Target, the tRNA threonylcarbamoyladenosine biosynthesis protein TsaE from Flavobacteriales: MNSEPLEITYKLSELDTVSRQIINFCAHKVVLINGKMGAGKTTLIKSLVKTLGSTDNVSSPTFSLVNEYQAGTEKIFHFDFYRIKHIEEALDMGFEEYLDQNAQVYIEWPDVVLPLIPKSYSQVNIENTNSEIRKCTVINS

Starting design, a minibinder of 74 residues: SMPGVSPEDERQLRRLFRQLANARTYEEFLRIFQRMLEFMPRKEFRGPPPHKDYDDMIDRYRELREEELRRRRQ

Structure prediction before any mutation:
Amino acid sequence: MNSEPLEITYKLSELDTVSRQIINFCAHKVVLINGKMGAGKTTLIKSLVKTLGSTDNVSSPTFSLVNEYQAGTEKIFHFDFYRIKHIEEALDMGFEEYLDQNAQVYIEWPDVVLPLIPKSYSQVNIENTNSEIRKCTVINS
Amino acid sequence: SMPGVSPEDERQLRRLFRQLANARTYEEFLRIFQRMLEFMPRKEFRGPPPHKDYDDMIDRYRELREEELRRRRQ
Repeated sequence: MNSEPLEITYKLSELDTVSRQIINFCAHKVVLINGKMGAGKTTLIKSLVKTLGSTDNVSSPTFSLVNEYQAGTEKIFHFDFYRIKHIEEALDMGFEEYLDQNAQVYIEWPDVVLPLIPKSYSQVNIENTNSEIRKCTVINS
Repeated sequence: SMPGVSPEDERQLRRLFRQLANARTYEEFLRIFQRMLEFMPRKEFRGPPPHKDYDDMIDRYRELREEELRRRRQ
């Protein structure tokens, strides 16, 4: 298990290269994507999903809570929990059943569901330095 | 250490994690967890901290959730 974080400073034009690095570094299929509103979380997820081989359109599922993308024979689940306030809302929509499928999972705004996340997960923390430059830190747990 | 969190706020979060780890019922856990979410604004969340107190909280949630599910089946 790689316990040292990966740190990358990048321009948005470099996203596809950064996405390959992130995918190679993440030891776990459940990946938390953290950052402030506007930090580029969904933009990064779009690049990750594309890099995994999907041609689906990627957008944040703020209302539906989950989007499913197809990459070959594999599924990718993309969650956004920004709008829910209580852990029961995630339980009600079947969040645990999605996790049980052992598919690739990207989660935006995971705070409300932290008790449901398996202990084996990866996370990507995005900070923007300015409008063009981002820094991400990738950690395996 | 939590990036972007003051030392005082980090101490308060660790105290909340310990309270959660010692919660006696599922309802008590959820009430304290909700207070923790309100203490740390969502926009400042940077992911779970690498603390034993956090891991203990997760273990307690799972214990209490299993107990609650058994209770509801009765």

The site on TsaE centred on a hydrophobic patch formed by Ile87, Val112, Leu114, Pro115 and Leu116. Around it lay polar and charged target residues, including Lys36, His86, Glu96, Asp111 and Lys119. The binder met this surface with its second and third helices and the loop between them. All structures and binding outcomes described here were computed, not measured. Each variant was made from the best design so far, called the working design.

Our model suggested that Leu30Tyr and Arg42Ile together hindered recognition of the target. In helix 2, Arg42 had formed a salt bridge with target Asp111 and hydrogen bonds to the target backbone at Phe81, Tyr82, Ile84 and Trp109. Isoleucine merely rested against Asp111. Tyr30 gained a hydrogen bond to target His86, but this probably could not repay the lost polar network. Neither mutation was kept.

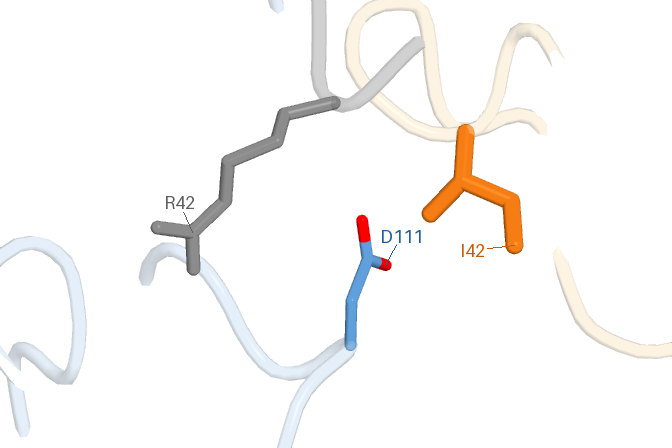
Arg42Ile beside target Asp111, with the old binder laid onto the new pose, the old side chain gray, the new one orange and the target's residues blue. Only one of the repeated predictions is pictured each time, with dashes for its possible hydrogen bonds; the text follows the consensus of the predictions, so the two can differ.

With the working design as the baseline, Phe33Glu and Tyr61Arg sharply lowered predicted affinity and were discarded. Phe33, in helix 2, had covered target Val112 and Pro115, while Tyr61, in helix 3, had lain against target Ile87, Pro115 and Leu116. The variant could not be placed reliably, plausibly because two charged side chains now faced a hydrophobic surface.

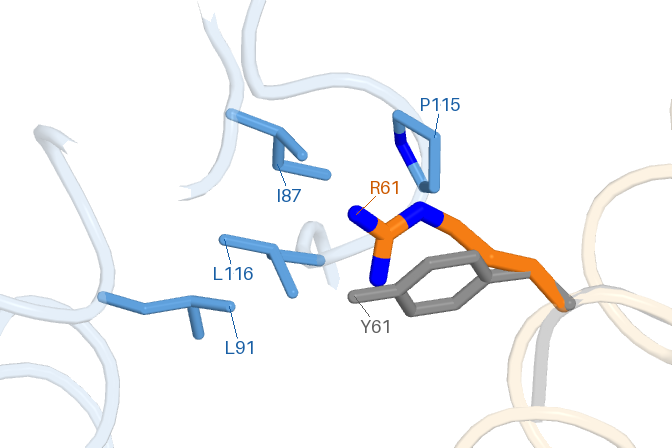
Tyr61Arg laid onto the earlier design's pose, near target Ile87, Leu91, Pro115 and Leu116.

The bottom line on Pro48Phe was that predicted binding was essentially unaffected. This loop residue stayed against target Leu114 but traded contact with target Leu32 and Tyr121 for a backbone hydrogen bond to target Gln123. The exchange appeared roughly even, and proline stayed.

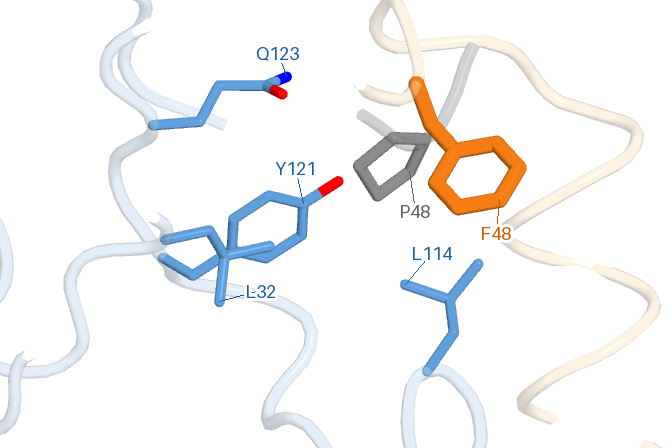
Pro48Phe among target Leu32, Leu114, Tyr121 and Gln123.

For His51Lys, computed binding to the target was higher. The histidine, in helix 3, had lacked a stable partner, whereas the longer lysine donated a hydrogen bond to the backbone of target Lys119. Binder Asp55 and Ile58 also settled against Lys119, and binder Met57 against target Pro115. This closer seating of the helix seemed to outweigh losses elsewhere, including the salt bridge from binder Arg42 to target Asp111. His51Lys entered the working design.

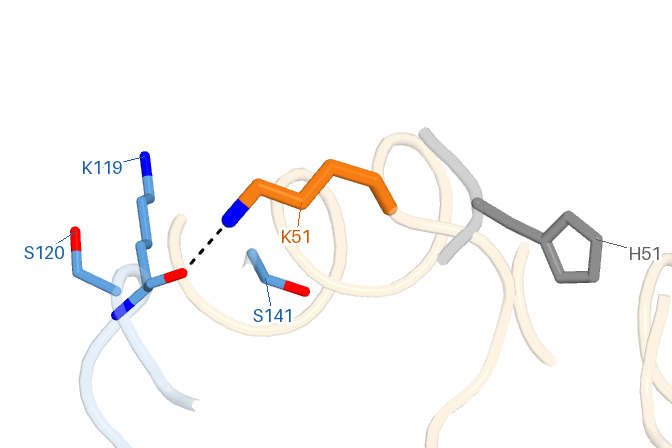
His51Lys near target Lys119, Ser120 and Ser141, with the old binder laid onto the new pose.

When the binder carried Phe33Tyr, its affinity was predicted to hold steady. The ring still covered target Val112 and Pro115, and added a hydrogen bond to the backbone of target Asp111. A hydroxyl must give up water to make such a bond, which may explain the lack of gain. Phenylalanine was retained.

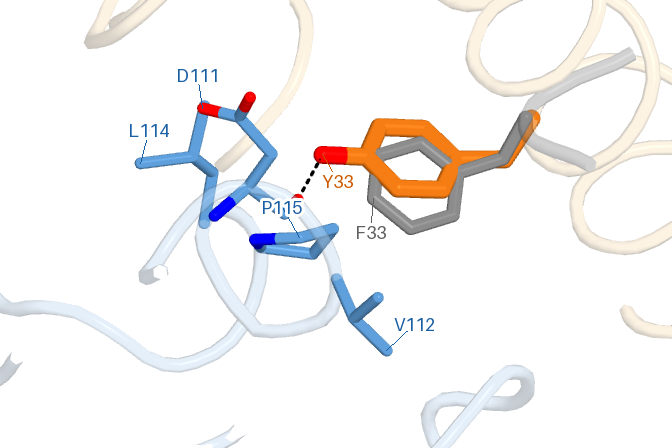
Phe33Tyr with target Asp111, Val112, Leu114 and Pro115.

The model suggested that Phe45Ile with Tyr54Val enhanced recognition of the target. In the loop, Phe45 had touched target Asn34, Gly35 and Asn125, while isoleucine found no lasting contact. In helix 3, valine preserved Tyr54's packing against target Leu114 but lost its contact with target Tyr121 and its hydrogen bonds to the target backbone. These losses did not explain the improvement. Both mutations were carried forward.

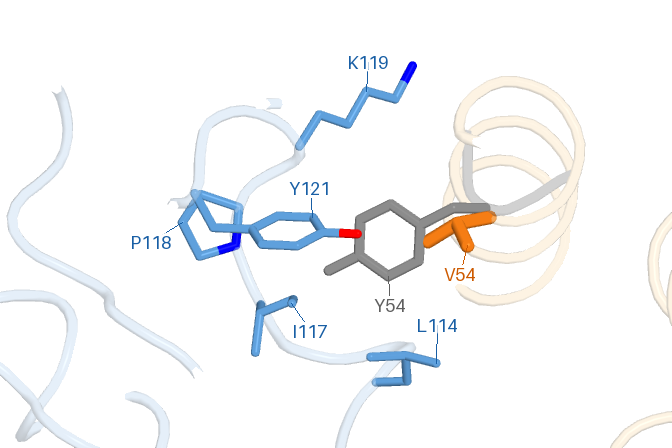
Tyr54Val with target Leu114, Ile117, Pro118, Lys119 and Tyr121.

Against this new baseline, Glu44Gln and Arg65Gln greatly lowered modelled affinity. Glu44, in the loop, had paired with target Lys36, and Arg65, in helix 3, had paired with target Glu96 while leaning on target Leu91. Neutral glutamine cannot form either salt bridge, and no dependable binding arrangement emerged. The lost charges were a likely cause, though this variant could not separate their effects. Both mutations were dropped.

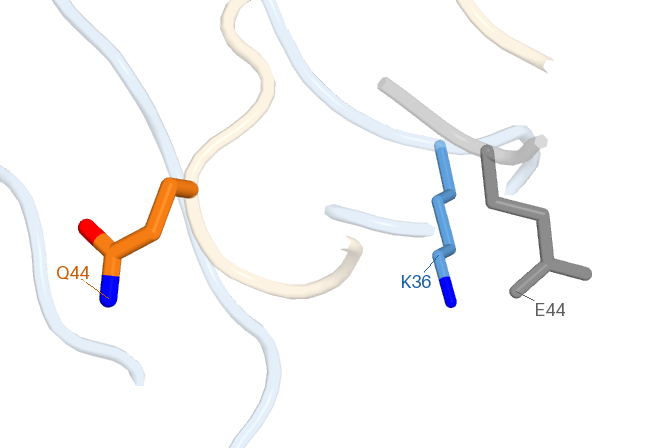
Glu44Gln laid onto the earlier design's pose, beside target Lys36.

The verdict on Phe33Ile with Met57Gln was much poorer predicted binding. Ile33 lost target Val112 and only grazed Pro115. In helix 3, Met57 had lain across target Leu114 and Pro115, which the polar glutamine scarcely reached. Thinner hydrophobic cover from both helices probably accounted for the fall, and the pair was rejected.

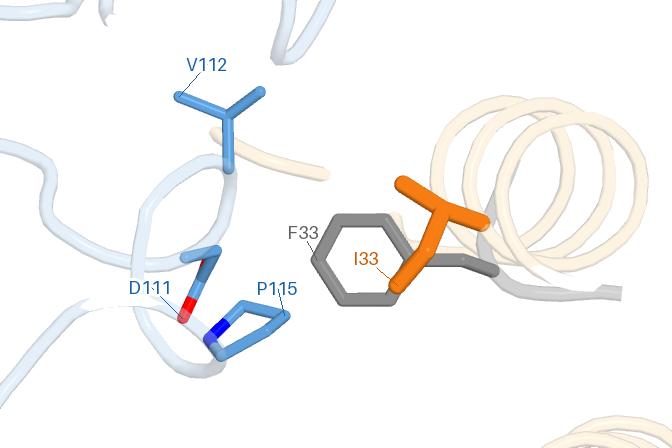
Phe33Ile with target Asp111, Val112 and Pro115.

For Arg46Lys, predicted binding was steady. The loop arginine had rested on target Gly35, and lysine brushed that residue and its neighbours. The positive charge was conserved, and the exact packing seemed to matter little. Arginine stayed.

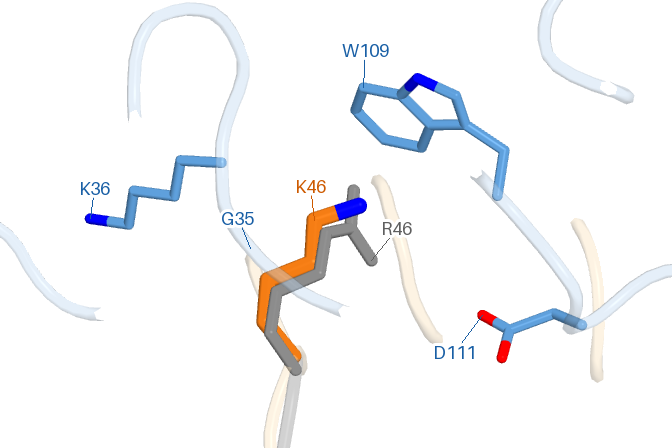
Arg46Lys near target Gly35, Lys36, Trp109 and Asp111.

With Phe33Ile and Val54Leu in the binder, affinity was predicted to fall steeply. Leu54 held on to target Leu114 and added target Tyr121, but Ile33 again made only glancing contact with target Pro115. Two large losses now shared Phe33Ile, suggesting that a short, branched side chain could not replace the broad ring, although that mutation was never tested alone. The working design was unchanged.

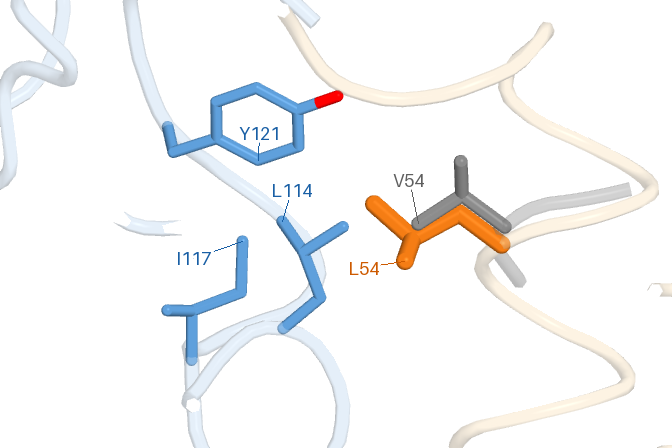
Val54Leu with target Leu114, Ile117 and Tyr121.

Our model indicated that Met57Tyr hindered recognition, so it was set aside. Tyrosine hardly met target Leu114 and Pro115, and binder Phe29 lost its contact with Pro115, although binder Ile58 gained one with Leu114. Flexible methionine probably followed this surface better than a rigid ring could.

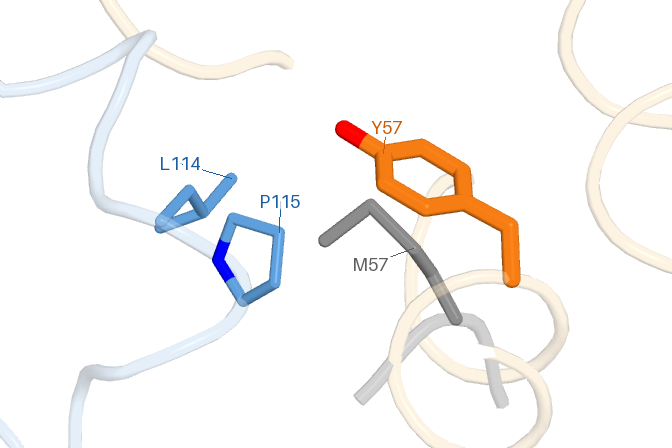
Met57Tyr beside target Leu114 and Pro115.

Relative to the working design, Pro41Arg and Gly47Ile raised predicted affinity. Neither original residue had engaged the target consistently. Arg41, in helix 2, now formed a salt bridge with target Asp111 and a hydrogen bond to the backbone of target Ile84, while Ile47, in the loop, lay against target Asn125. Either mutation could have supplied the gain, and both were adopted.

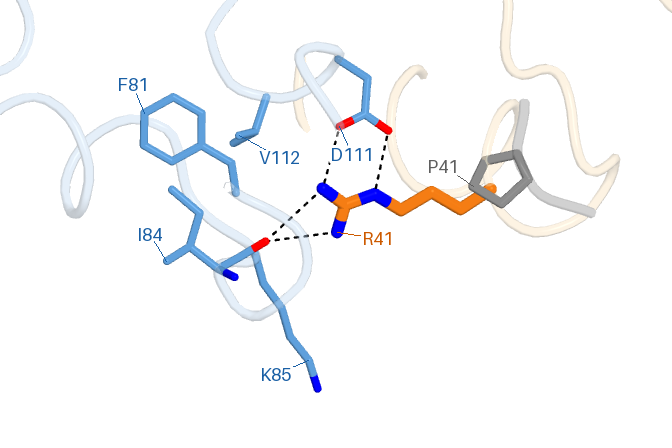
Pro41Arg among target Phe81, Ile84, Lys85, Asp111 and Val112.

The bottom line on Arg41Lys was little change in computed binding. Lysine kept the charge but held neither target Asp111 nor the Ile84 backbone, so those bonds seemed less valuable than they looked. Arginine remained.

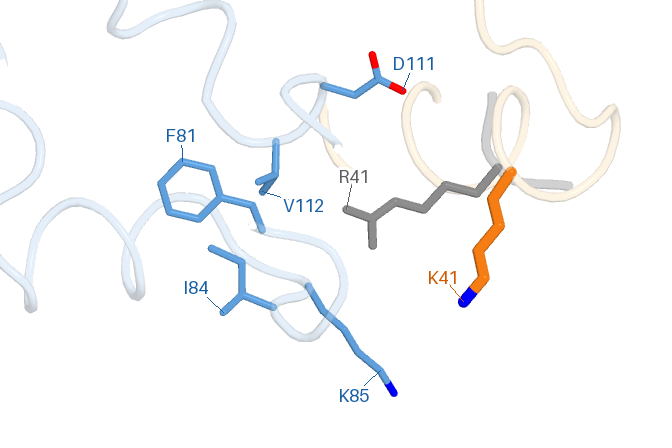
Arg41Lys among target Phe81, Ile84, Lys85, Asp111 and Val112.

For Phe33Gly with Asp59Ala, modelled binding was far lower. Glycine gave up the packing against target Val112 and Pro115, and alanine removed a salt bridge from helix 3 to target Lys119. The binder also took a different pose. Either loss may have contributed, as may glycine's tendency to destabilize helices, and neither mutation was kept.

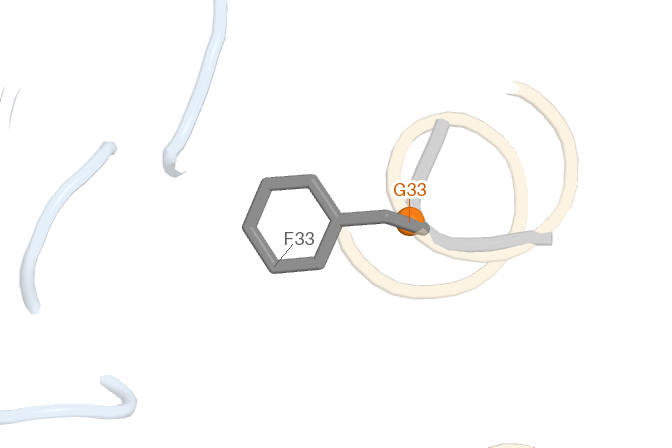
Phe33Gly, with the old binder laid onto the new pose and no target residue near enough to draw.

When the updated working design carried Met57Tyr, its predicted affinity fell. As before, tyrosine only skimmed target Leu114 and Pro115, and this time binder Asp55 and Ile58 drew away from target Lys119. The same outcome in a second background strengthened the case for methionine, which stayed.

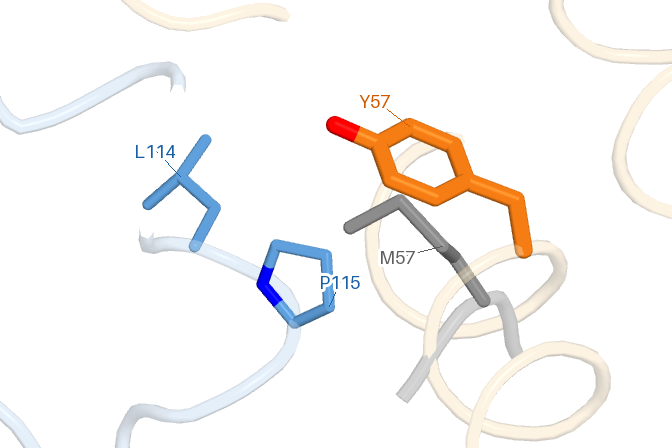
Met57Tyr with target Leu114 and Pro115.

The model suggested that Arg41Ala did not appreciably affect recognition. The bonds from position 41 to target Ile84 and Asp111 vanished, but binder Arg46 took up a salt bridge with Asp111, possibly compensating. Binder Pro48 also replaced Ile47 against target Asn125. The earlier gain may therefore have come from removing Pro41 or replacing Gly47, more than from arginine itself. Alanine was not adopted.

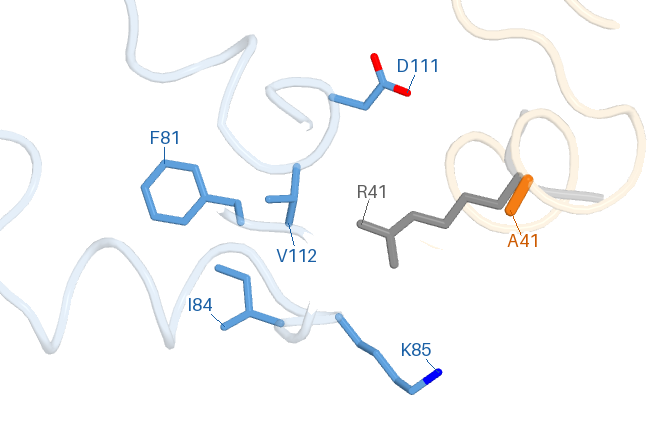
Arg41Ala among target Phe81, Ile84, Lys85, Asp111 and Val112.

Compared with the working design, Glu44Gln alone kept predicted affinity at baseline and was not taken up. Both side chains made only faint contact with target Lys36. This pointed to Arg65Gln as the costlier half of the earlier pair, but only tentatively, because binder Glu44 had still formed a salt bridge in that older background.

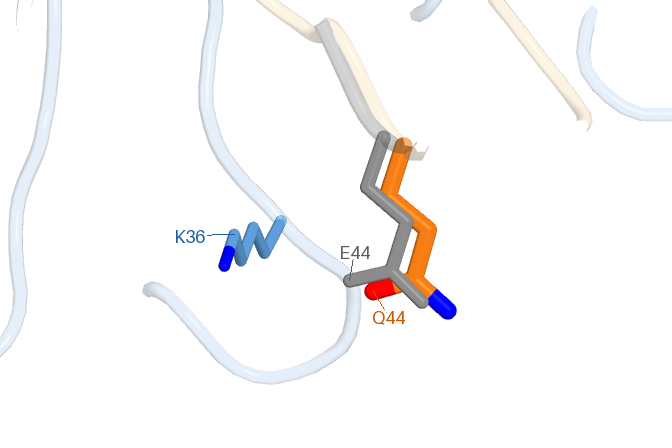
Glu44Gln beside target Lys36.

The best design overall carried Pro41Arg, Phe45Ile, Gly47Ile, His51Lys and Tyr54Val. It ranked far above the start in predicted binding, and its interface was modelled with confidence.

Final design: SMPGVSPEDERQLRRLFRQLANARTYEEFLRIFQRMLEFMRRKEIRIPPPKKDVDDMIDRYRELREEELRRRRQ

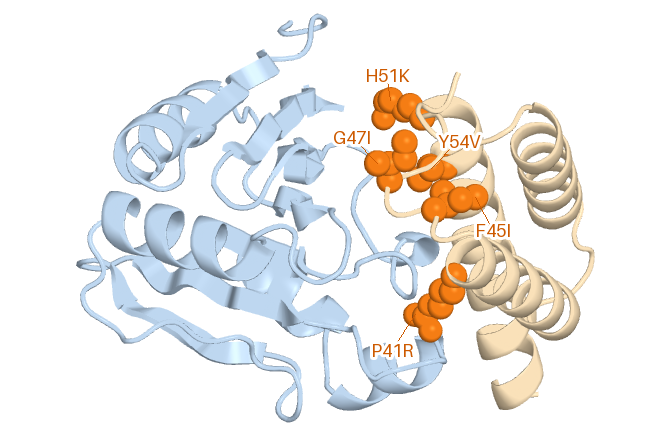
The whole final complex, with the target pale blue, the binder pale orange and the side chains that differ from the start shown as orange spheres.

Above all, the predictions favored close hydrophobic cover of target Pro115 and its neighbours. On the binder, this meant an aromatic ring at position 33, either phenylalanine or tyrosine, and a flexible methionine at 57, supported by Ile58 and Tyr61. Around that core, they favored Lys51 reaching the backbone of target Lys119. The best design also kept Gln34 bonded to target His86, and Asp59 and Arg65 paired with target Lys119 and Glu96, though the evidence for those salt bridges, as for Tyr61, came only from double mutations.

Binder Ile45 with Val54, and Arg41 with Ile47, were favored as pairs, while positions 41, 44, 46 and 48 tolerated the single substitutions tried. The changes to avoid, by these predictions, were a bulky ring at 57 and combinations that shrank residue 33, put charge into the hydrophobic core, neutralized Glu44 and Arg65 together, or joined Leu30Tyr to Arg42Ile.